# Fitting a helical minibinder to Nhp2

The starting design is a 63-residue minibinder that lays two helices against Nhp2 from Enterocytozoonidae. Nothing here was tested in the lab: structures and binding effects are all model predictions.

Target sequence: MIKIAENIANETTSKRILKEVLKKGEGLISGIKPVVKNIISYGDIKEEKFYKNEKDEELSKPIVVFDGNTEPMDLITHIPILCQRNEIKYFFVNDKKWIANKTCVFLKNIEVEKYNKIIKDL

Starting design: SRERELEERMERRFEEYLDEFEEDVRRGKDMDRLLEDARRYAYFYSNGDAEGFLELDREKRAQ

Predicted structure:
């Protein structure tokens, strides 16, 4: 049984996502391989902070965003699963234009106020 | 029931597989192969096909 909710971003959320994407410019983390590597790295950093008795609430929380039109879920189903395992929020957008025409992106270092606005309706 | 037992085995194996997958990524193994295998495992898992899942797993572990 798949336990993954389809978190489809509405237009307002998609616009907020695009603003964060554009802030990254050439530094945008995109593509399946870099996104997977960053998911795992974030999980490792959280575990390291826990081991050192550092609170993870000071760690900038990332967001992963997928192009919903690659939606044969069997093509990307493993990535949302990895997100859940590593406590990373994710969205599907209805058009890749919202994520700079990429298949998927990993957005990190989002200001807390912007992050909270993006995830508020999850 | 046999179906429930197979589903429980699939759930346990998938968690173990994902641990192995993440470690293989950390070690820098071939990402193309790793992602291909992960997609196949997730396919059977997402469809609740425990028999297909366990057959795939048996095949991969025999390699």
């Amino acid at each position: 049984m798949i336990k993954i909710a389809e978190n489809i971003a509405n237009e307002t959320t998609s616009k907020r996502i695009l603003k964060e994407v554009l802030k990254k410019g050439e530094g945008l983390i995109s593509g399946i391989k870099p996104v997977v590597k960053n998911i795992i790295s974030y999980g490792d950093i959280k575990e390291e902070k826990f081991y050192k008795n550092e609170k993870d609430e000071e760690l900038s929380k990332p967001i992963v965003v997928f192009d919903g039109n690659t939606e044969p879920m069997d093509l990307i189903t493993h990535i949302p699963i990895l997100c859940q395992r590593n406590e990373i929020k994710y969205f599907f957008v209805n058009d890749k234009k919202w994520i700079a025409n990429k298949t998927c992106v990993f957005l990190k270092n989002i200001e807390v106020e912007k992050y909270n606005k993006i995830i508020k309706d999850l | 029931s046999r179906e429930r037992e197979l589903e429980e085995r699939m759930e346990r194996r998938f968690e173990e597989y994902l641990d192995e997958f993440e470690e293989d990524v950390r070690r820098g193994k071939d990402m193309d192969r790793l992602l291909e295998d992960a997609r196949r495992y997730a396919y059977f898992y997402s469809n609740g096909d425990a028999e297909g899942f366990l057959e795939l797993d048996r095949e991969k572990r025999a390699q």

On binder helix 1, F14, F21 and V25 meet the target's I81, V36, L82 and I40, while E15, D19 and E22 form salt bridges with its R85. Helix 2 runs from the target's K33, past H78, to I2.

Each mutant is compared with the template, the best design up to that point. Changes are always made in the binder.

## Helix 1 along R85 and I40

What does L18→E do on helix 1?

Result: Predicted binding is improved. Leucine rests against the target's R85. Glutamate keeps that contact and adds a hydrogen bond to the target's H78, which the binder's F21 now touches too. A polar tip plausibly suits this spot between histidine and arginine. E18 enters the template.

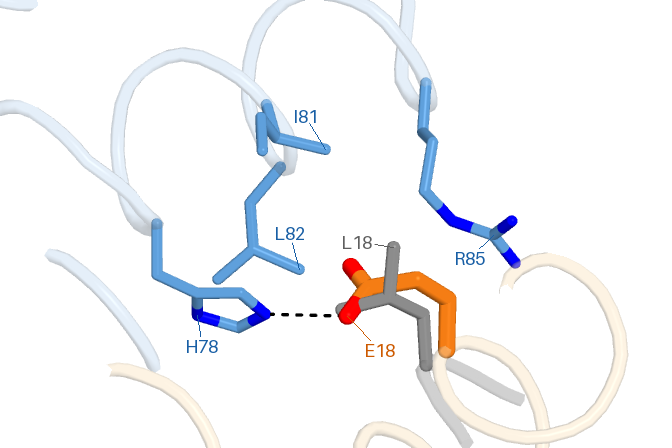
L18→E near target H78, I81, L82 and R85, with the old side chain gray, the new one orange and target residues blue. Here and below, any dashes link polar atoms that lie close in one sampled model; the text counts only contacts that most of the models share.

One turn along, how does E22→N fare?

Result: The modelled interface deteriorates sharply. E22 forms a salt bridge with the target's R85, hydrogen-bonds to N86 and touches I40 and L82. Asparagine, shorter and uncharged, keeps only I40. The binder's E15 also loses R85, and E18 loses H78. Both reach and charge appear to matter here.

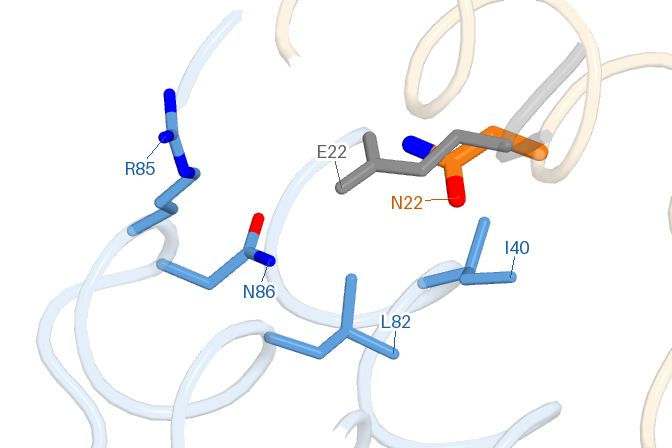
E22→N beside target I40, L82, R85 and N86.

Can V25→E work on the same helix?

Result: Predicted binding is greatly reduced. Valine sits against the target's I40, whereas the mutant has no reliable placement. Pressing a carboxylate onto a hydrophobic side chain probably costs it water without supplying a partner.

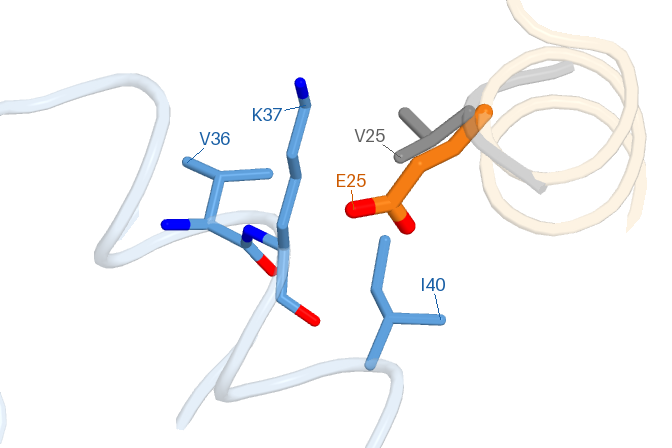
V25→E overlaid on the template's pose, near target V36, K37 and I40.

## Position 31 on helix 2

What happens with M31→Q?

Result: There is a large drop in predicted binding. Methionine lies across the target's K33, V36 and K37, and with glutamine the model cannot settle on a binding mode. The two are similar in length, so the polar amide may be a poor match for valine and the lysines' hydrocarbon stems.

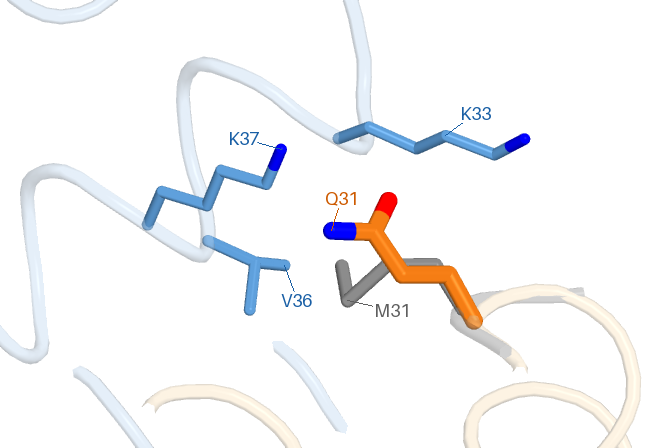
M31→Q overlaid on the template's pose, near target K33, V36 and K37.

And M31→P?

Result: The modelled interface again deteriorates badly, with no dependable pose. Proline is nonpolar, but probably too short to replace methionine's contacts, and it may distort the helix.

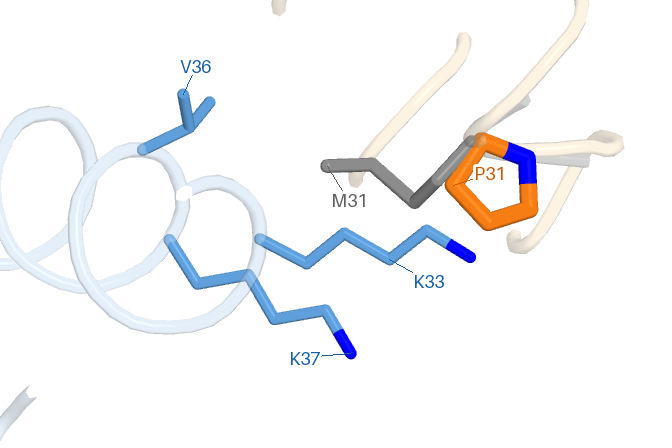
P31 in place of M31 on the template's pose, with target K33, V36 and K37.

## The surface around H78

How does F21→V + A38→L + G48→F play out?

Result: Predicted binding is reduced by a wide margin. F21 touches the target's V36, H78 and L82, while valine holds no lasting contact. L38 adds L82 to alanine's contact with H78, and F48, in a loop, settles against the target's M1. Losing the ring at 21 is a plausible cause, but the changes cannot be separated.

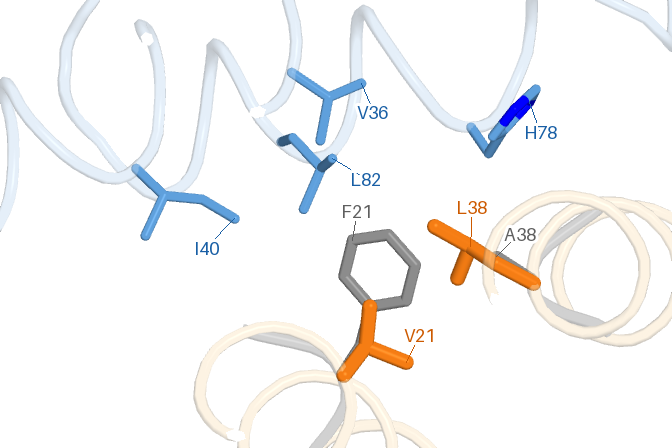
F21→V and A38→L among target V36, I40, H78 and L82.

What about A38→F alone, on helix 2?

Result: The modelled interface improves. Phenylalanine spans the target's H78 and L82, where alanine reaches only H78, and the binder's R39 gains contact with H78 too. The ring seems to fill spare room, outweighing the loss of the E18–H78 hydrogen bond and the E15–R85 salt bridge. F38 joins the template.

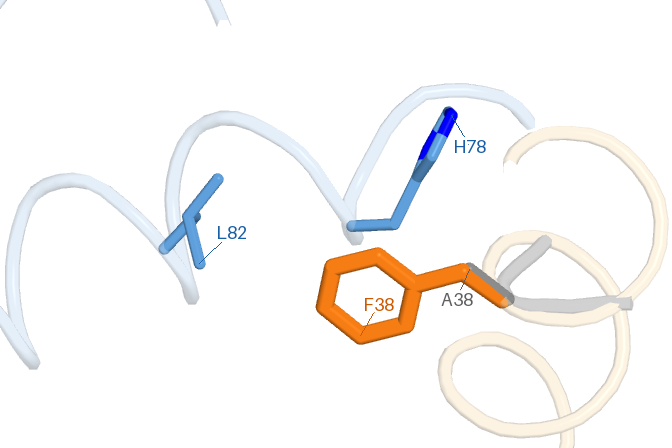
A38→F next to target H78 and L82.

What comes of A42→F, one turn further?

Result: Predicted binding is strongly reduced. Alanine touches the target's H78, and phenylalanine extends that to I4, T77 and I81, while the binder's Y45 loses the target's M1. These contacts do not explain so large a decline.

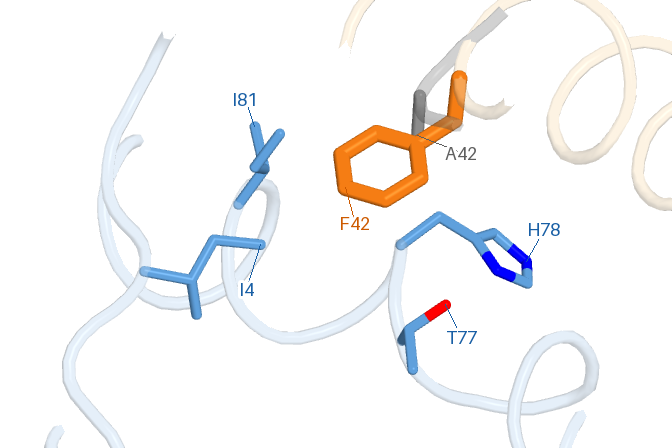
A42→F against target I4, T77, H78 and I81.

## Positions across both helices

How does R26→Y + D32→E + R39→L perform?

Result: The modelled interface deteriorates severely, leaving the binder's placement uncertain. In the template, R26 pairs with the target's D44, D32 pairs with K33, and R39 leans on L75 and H78. The mutant removes two positive charges and lengthens an acid, and any of these could be responsible.

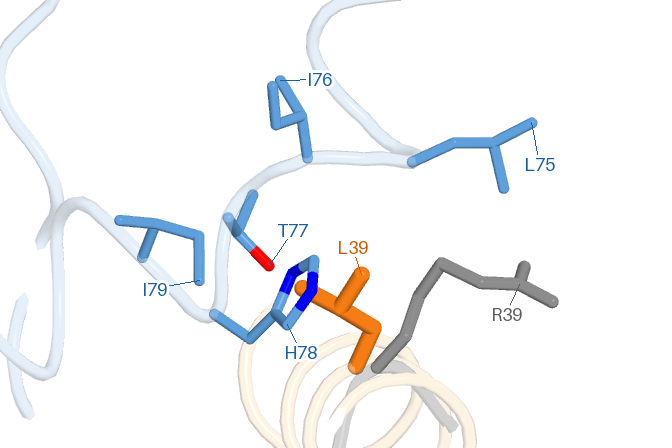
R39→L overlaid on the template's pose, near target L75, I76, T77, H78 and I79.

What is the effect of F21→M on helix 1?

Result: Predicted binding falls steeply. F21 bridges the target's V36 and L82, and the methionine mutant yields no trustworthy pose. Both residues are hydrophobic, so shape or flexibility may be the issue.

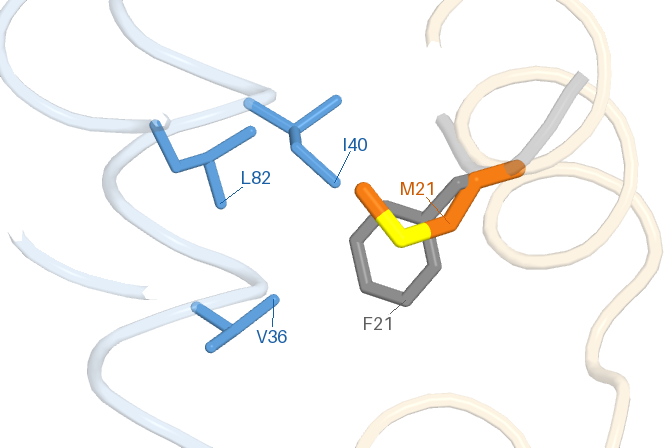
F21→M overlaid on the template's pose, near target V36, I40 and L82.

Where does F14→H + E15→D + E22→F lead?

Result: Predicted binding is much reduced, and no clear binding mode emerges. In the template, F14 covers the target's I81 and E15 only grazes R85. Phenylalanine cannot make E22's bonds to R85 and N86, which fits the E22→N outcome, though the other changes may contribute.

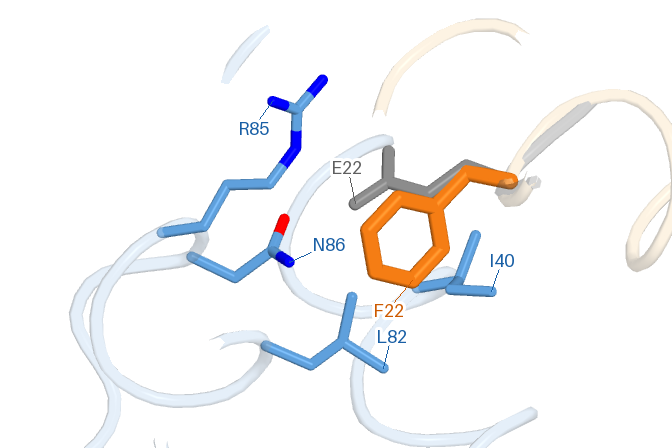
E22→F overlaid on the template's pose, near target I40, L82, R85 and N86.

Does Y17→F make a difference?

Result: Predicted binding is essentially unchanged. Neither ring holds a steady contact with the target, so the hydroxyl seems dispensable. The binder's E11 and Y45 lose their links to the target's M1 at no evident cost. The template keeps Y17.

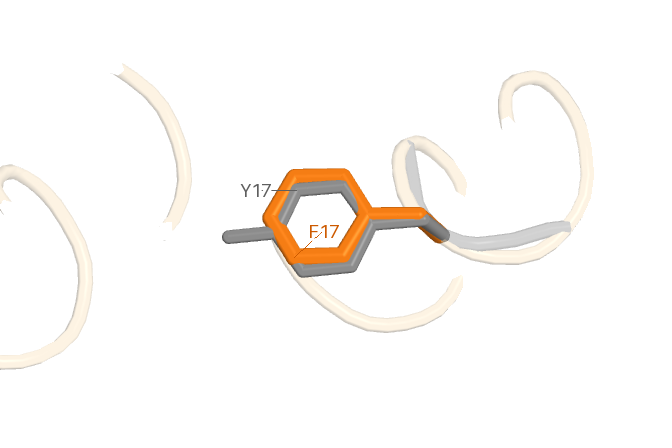
Y17→F, with no target residue close enough to draw.

What follows from E11→D + M31→L + L35→S?

Result: Predicted binding stays about level, but the pose is different. D11 lacks glutamate's hydrogen bond to the target's M1 backbone. Position 31 leaves K33, V36 and K37 for the target's own L18 and K97, and position 35 moves from I32 to the target's L22. This therefore says little about tolerance at the original site, and the template stands.

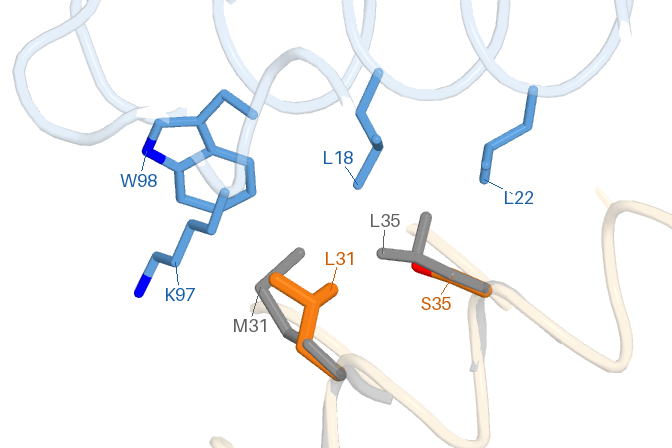
M31→L and L35→S near target L18, L22, K97 and W98, with the old binder overlaid on the new pose.

## The patch around I81 and T77

What does E18→L + A42→F + S46→R produce?

Result: Predicted binding is improved. The restored L18 gives up glutamate's salt bridge to the target's R85 but lies against both R85 and I81. F42 again reaches beyond H78 to I4, T77 and I81, while R46, like serine, only brushes T77. The binder's E15 regains its salt bridge to R85, and F14 and V25 pick up the target's I2 and K37.

Since A42→F alone fares badly, its value depends on the accompanying changes. Perhaps L18 and F42 form a compatible hydrophobic cover for I81, though an effect of R46 cannot be excluded. All three changes enter the template.

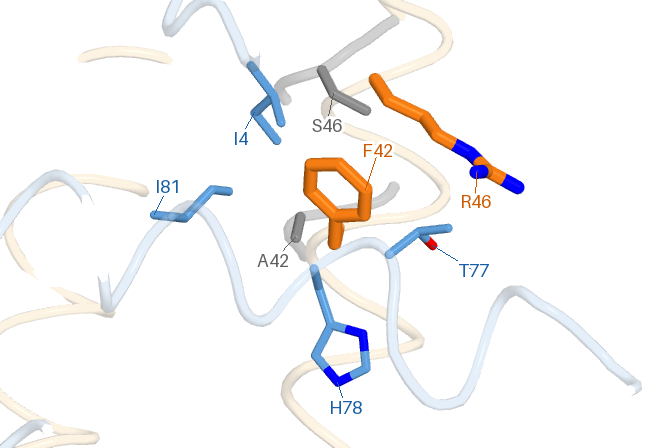
A42→F and S46→R beside target I4, T77, H78 and I81.

How does F42→Y compare?

Result: The modelled interface neither improves nor deteriorates appreciably. Tyrosine meets the same target residues, I4, T77, H78 and I81. The ring apparently does the work, with room for a hydroxyl. F42 stays.

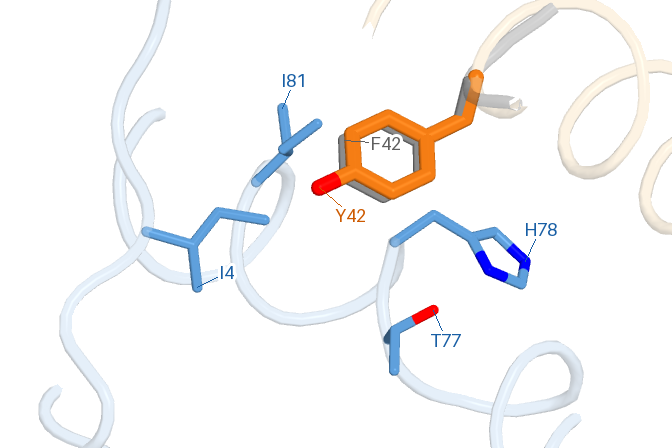
F42→Y against target I4, T77, H78 and I81.

## Side chains facing V36 and R85

What does F21→L do in this template?

Result: Predicted binding is about the same. Leucine loses the target's V36 and only skims L82, and the binder's L35 loses I32. The contacts do not explain why this is tolerated when methionine is not, though the template has changed between the two mutants. F21 is retained.

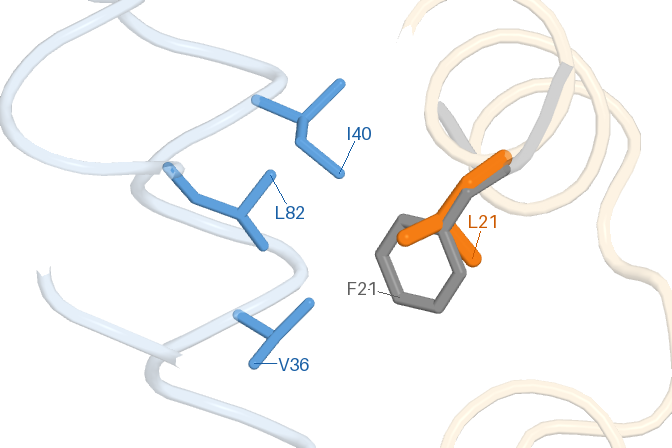
F21→L near target V36, I40 and L82.

What about reversing a charge with E15→R?

Result: Predicted binding is effectively unchanged. The salt bridge to the target's R85 disappears, and arginine makes only glancing contact with I2 and R85. With the binder's D19 and E22 also serving R85, this bridge may be redundant. The template keeps E15.

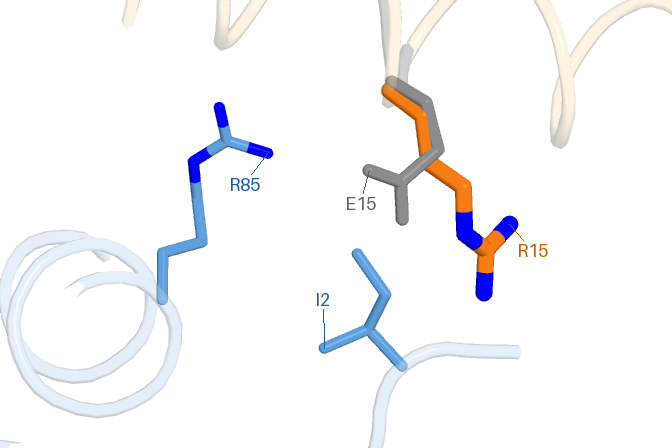
E15→R near target I2 and R85.

How does M31→F do on helix 2?

Result: The modelled interface deteriorates. Phenylalanine touches the target's K33, V36 and K37, just as methionine does. However, the binder's V25 loses K37, and its L35 shifts from I32 to K33 and V36. The rigid ring may displace neighbours that methionine accommodates.

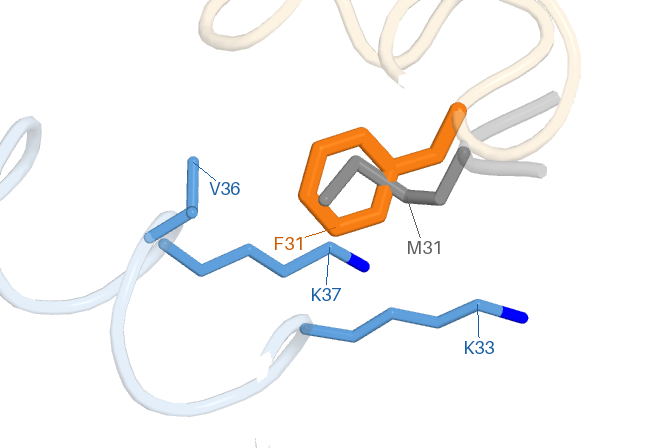
M31→F against target K33, V36 and K37.

And what of V25→L on helix 1?

Result: Predicted binding is reduced substantially. Leucine keeps the target's I40 but trades K37 for V36 and L82. The binder's F21 loses V36, F14 loses I81 and L35 loses I32, although F21 and L35 gain H78. The larger side chain seems to intrude on F21's space. As glutamate also fares badly, both size and polarity probably matter.

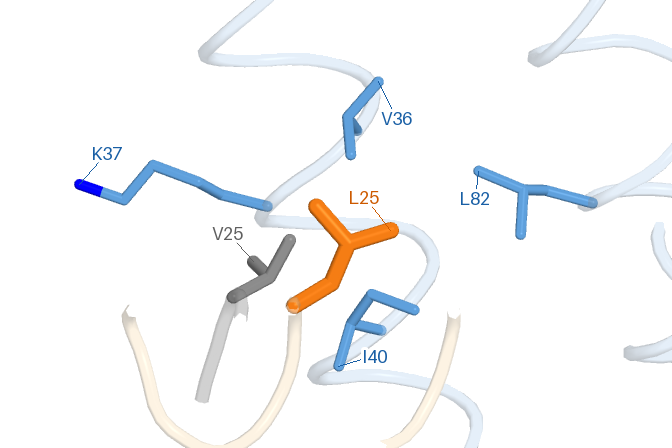
V25→L among target V36, K37, I40 and L82.

## What Nhp2 wants from a binder

The best design comes from E18→L + A42→F + S46→R. Position 18 is back to leucine, so it differs from the start by A38→F + A42→F + S46→R. Its predicted binding is greatly improved over the start, and its interface is modelled with confidence.

Final design: SRERELEERMERRFEEYLDEFEEDVRRGKDMDRLLEDFRRYFYFYRNGDAEGFLELDREKRAQ

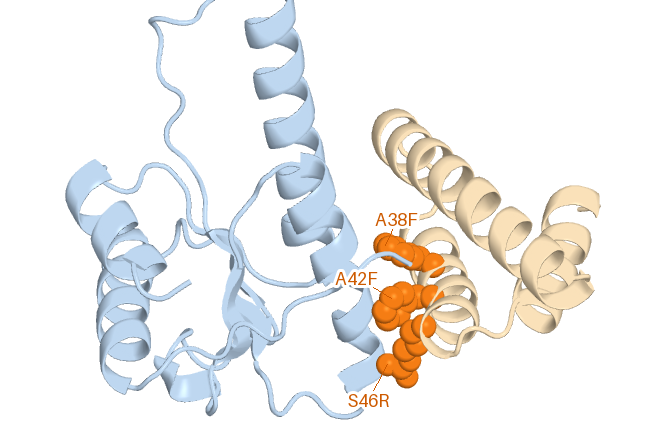
The final complex, with the target pale blue, the binder pale orange and side chains that differ from the start as orange spheres.

The predictions favor aromatic coverage around the target's H78. Binder F38 bridges H78 and L82, while phenylalanine or tyrosine at 42 reaches I4, T77, H78 and I81. The ring at 42 is favored only in the company of L18 and R46.

On the target's V36 and I40 face, they favor a close hydrophobic fit: compact valine at binder position 25, flexible methionine at 31, and phenylalanine at 21, where leucine is tolerated in the final template.

Among the polar contacts, binder E22 has the strongest support, engaging the target's R85 and N86. Binder R26, D32 and R39 pair with the target's D44, K33 and D74, but none is tested alone. Binder positions 15 and 17 look more forgiving.

The predictions argue against losing the glutamate at 22, putting methionine at 21, adding charge or bulk at 25, and placing glutamine, proline or phenylalanine at 31.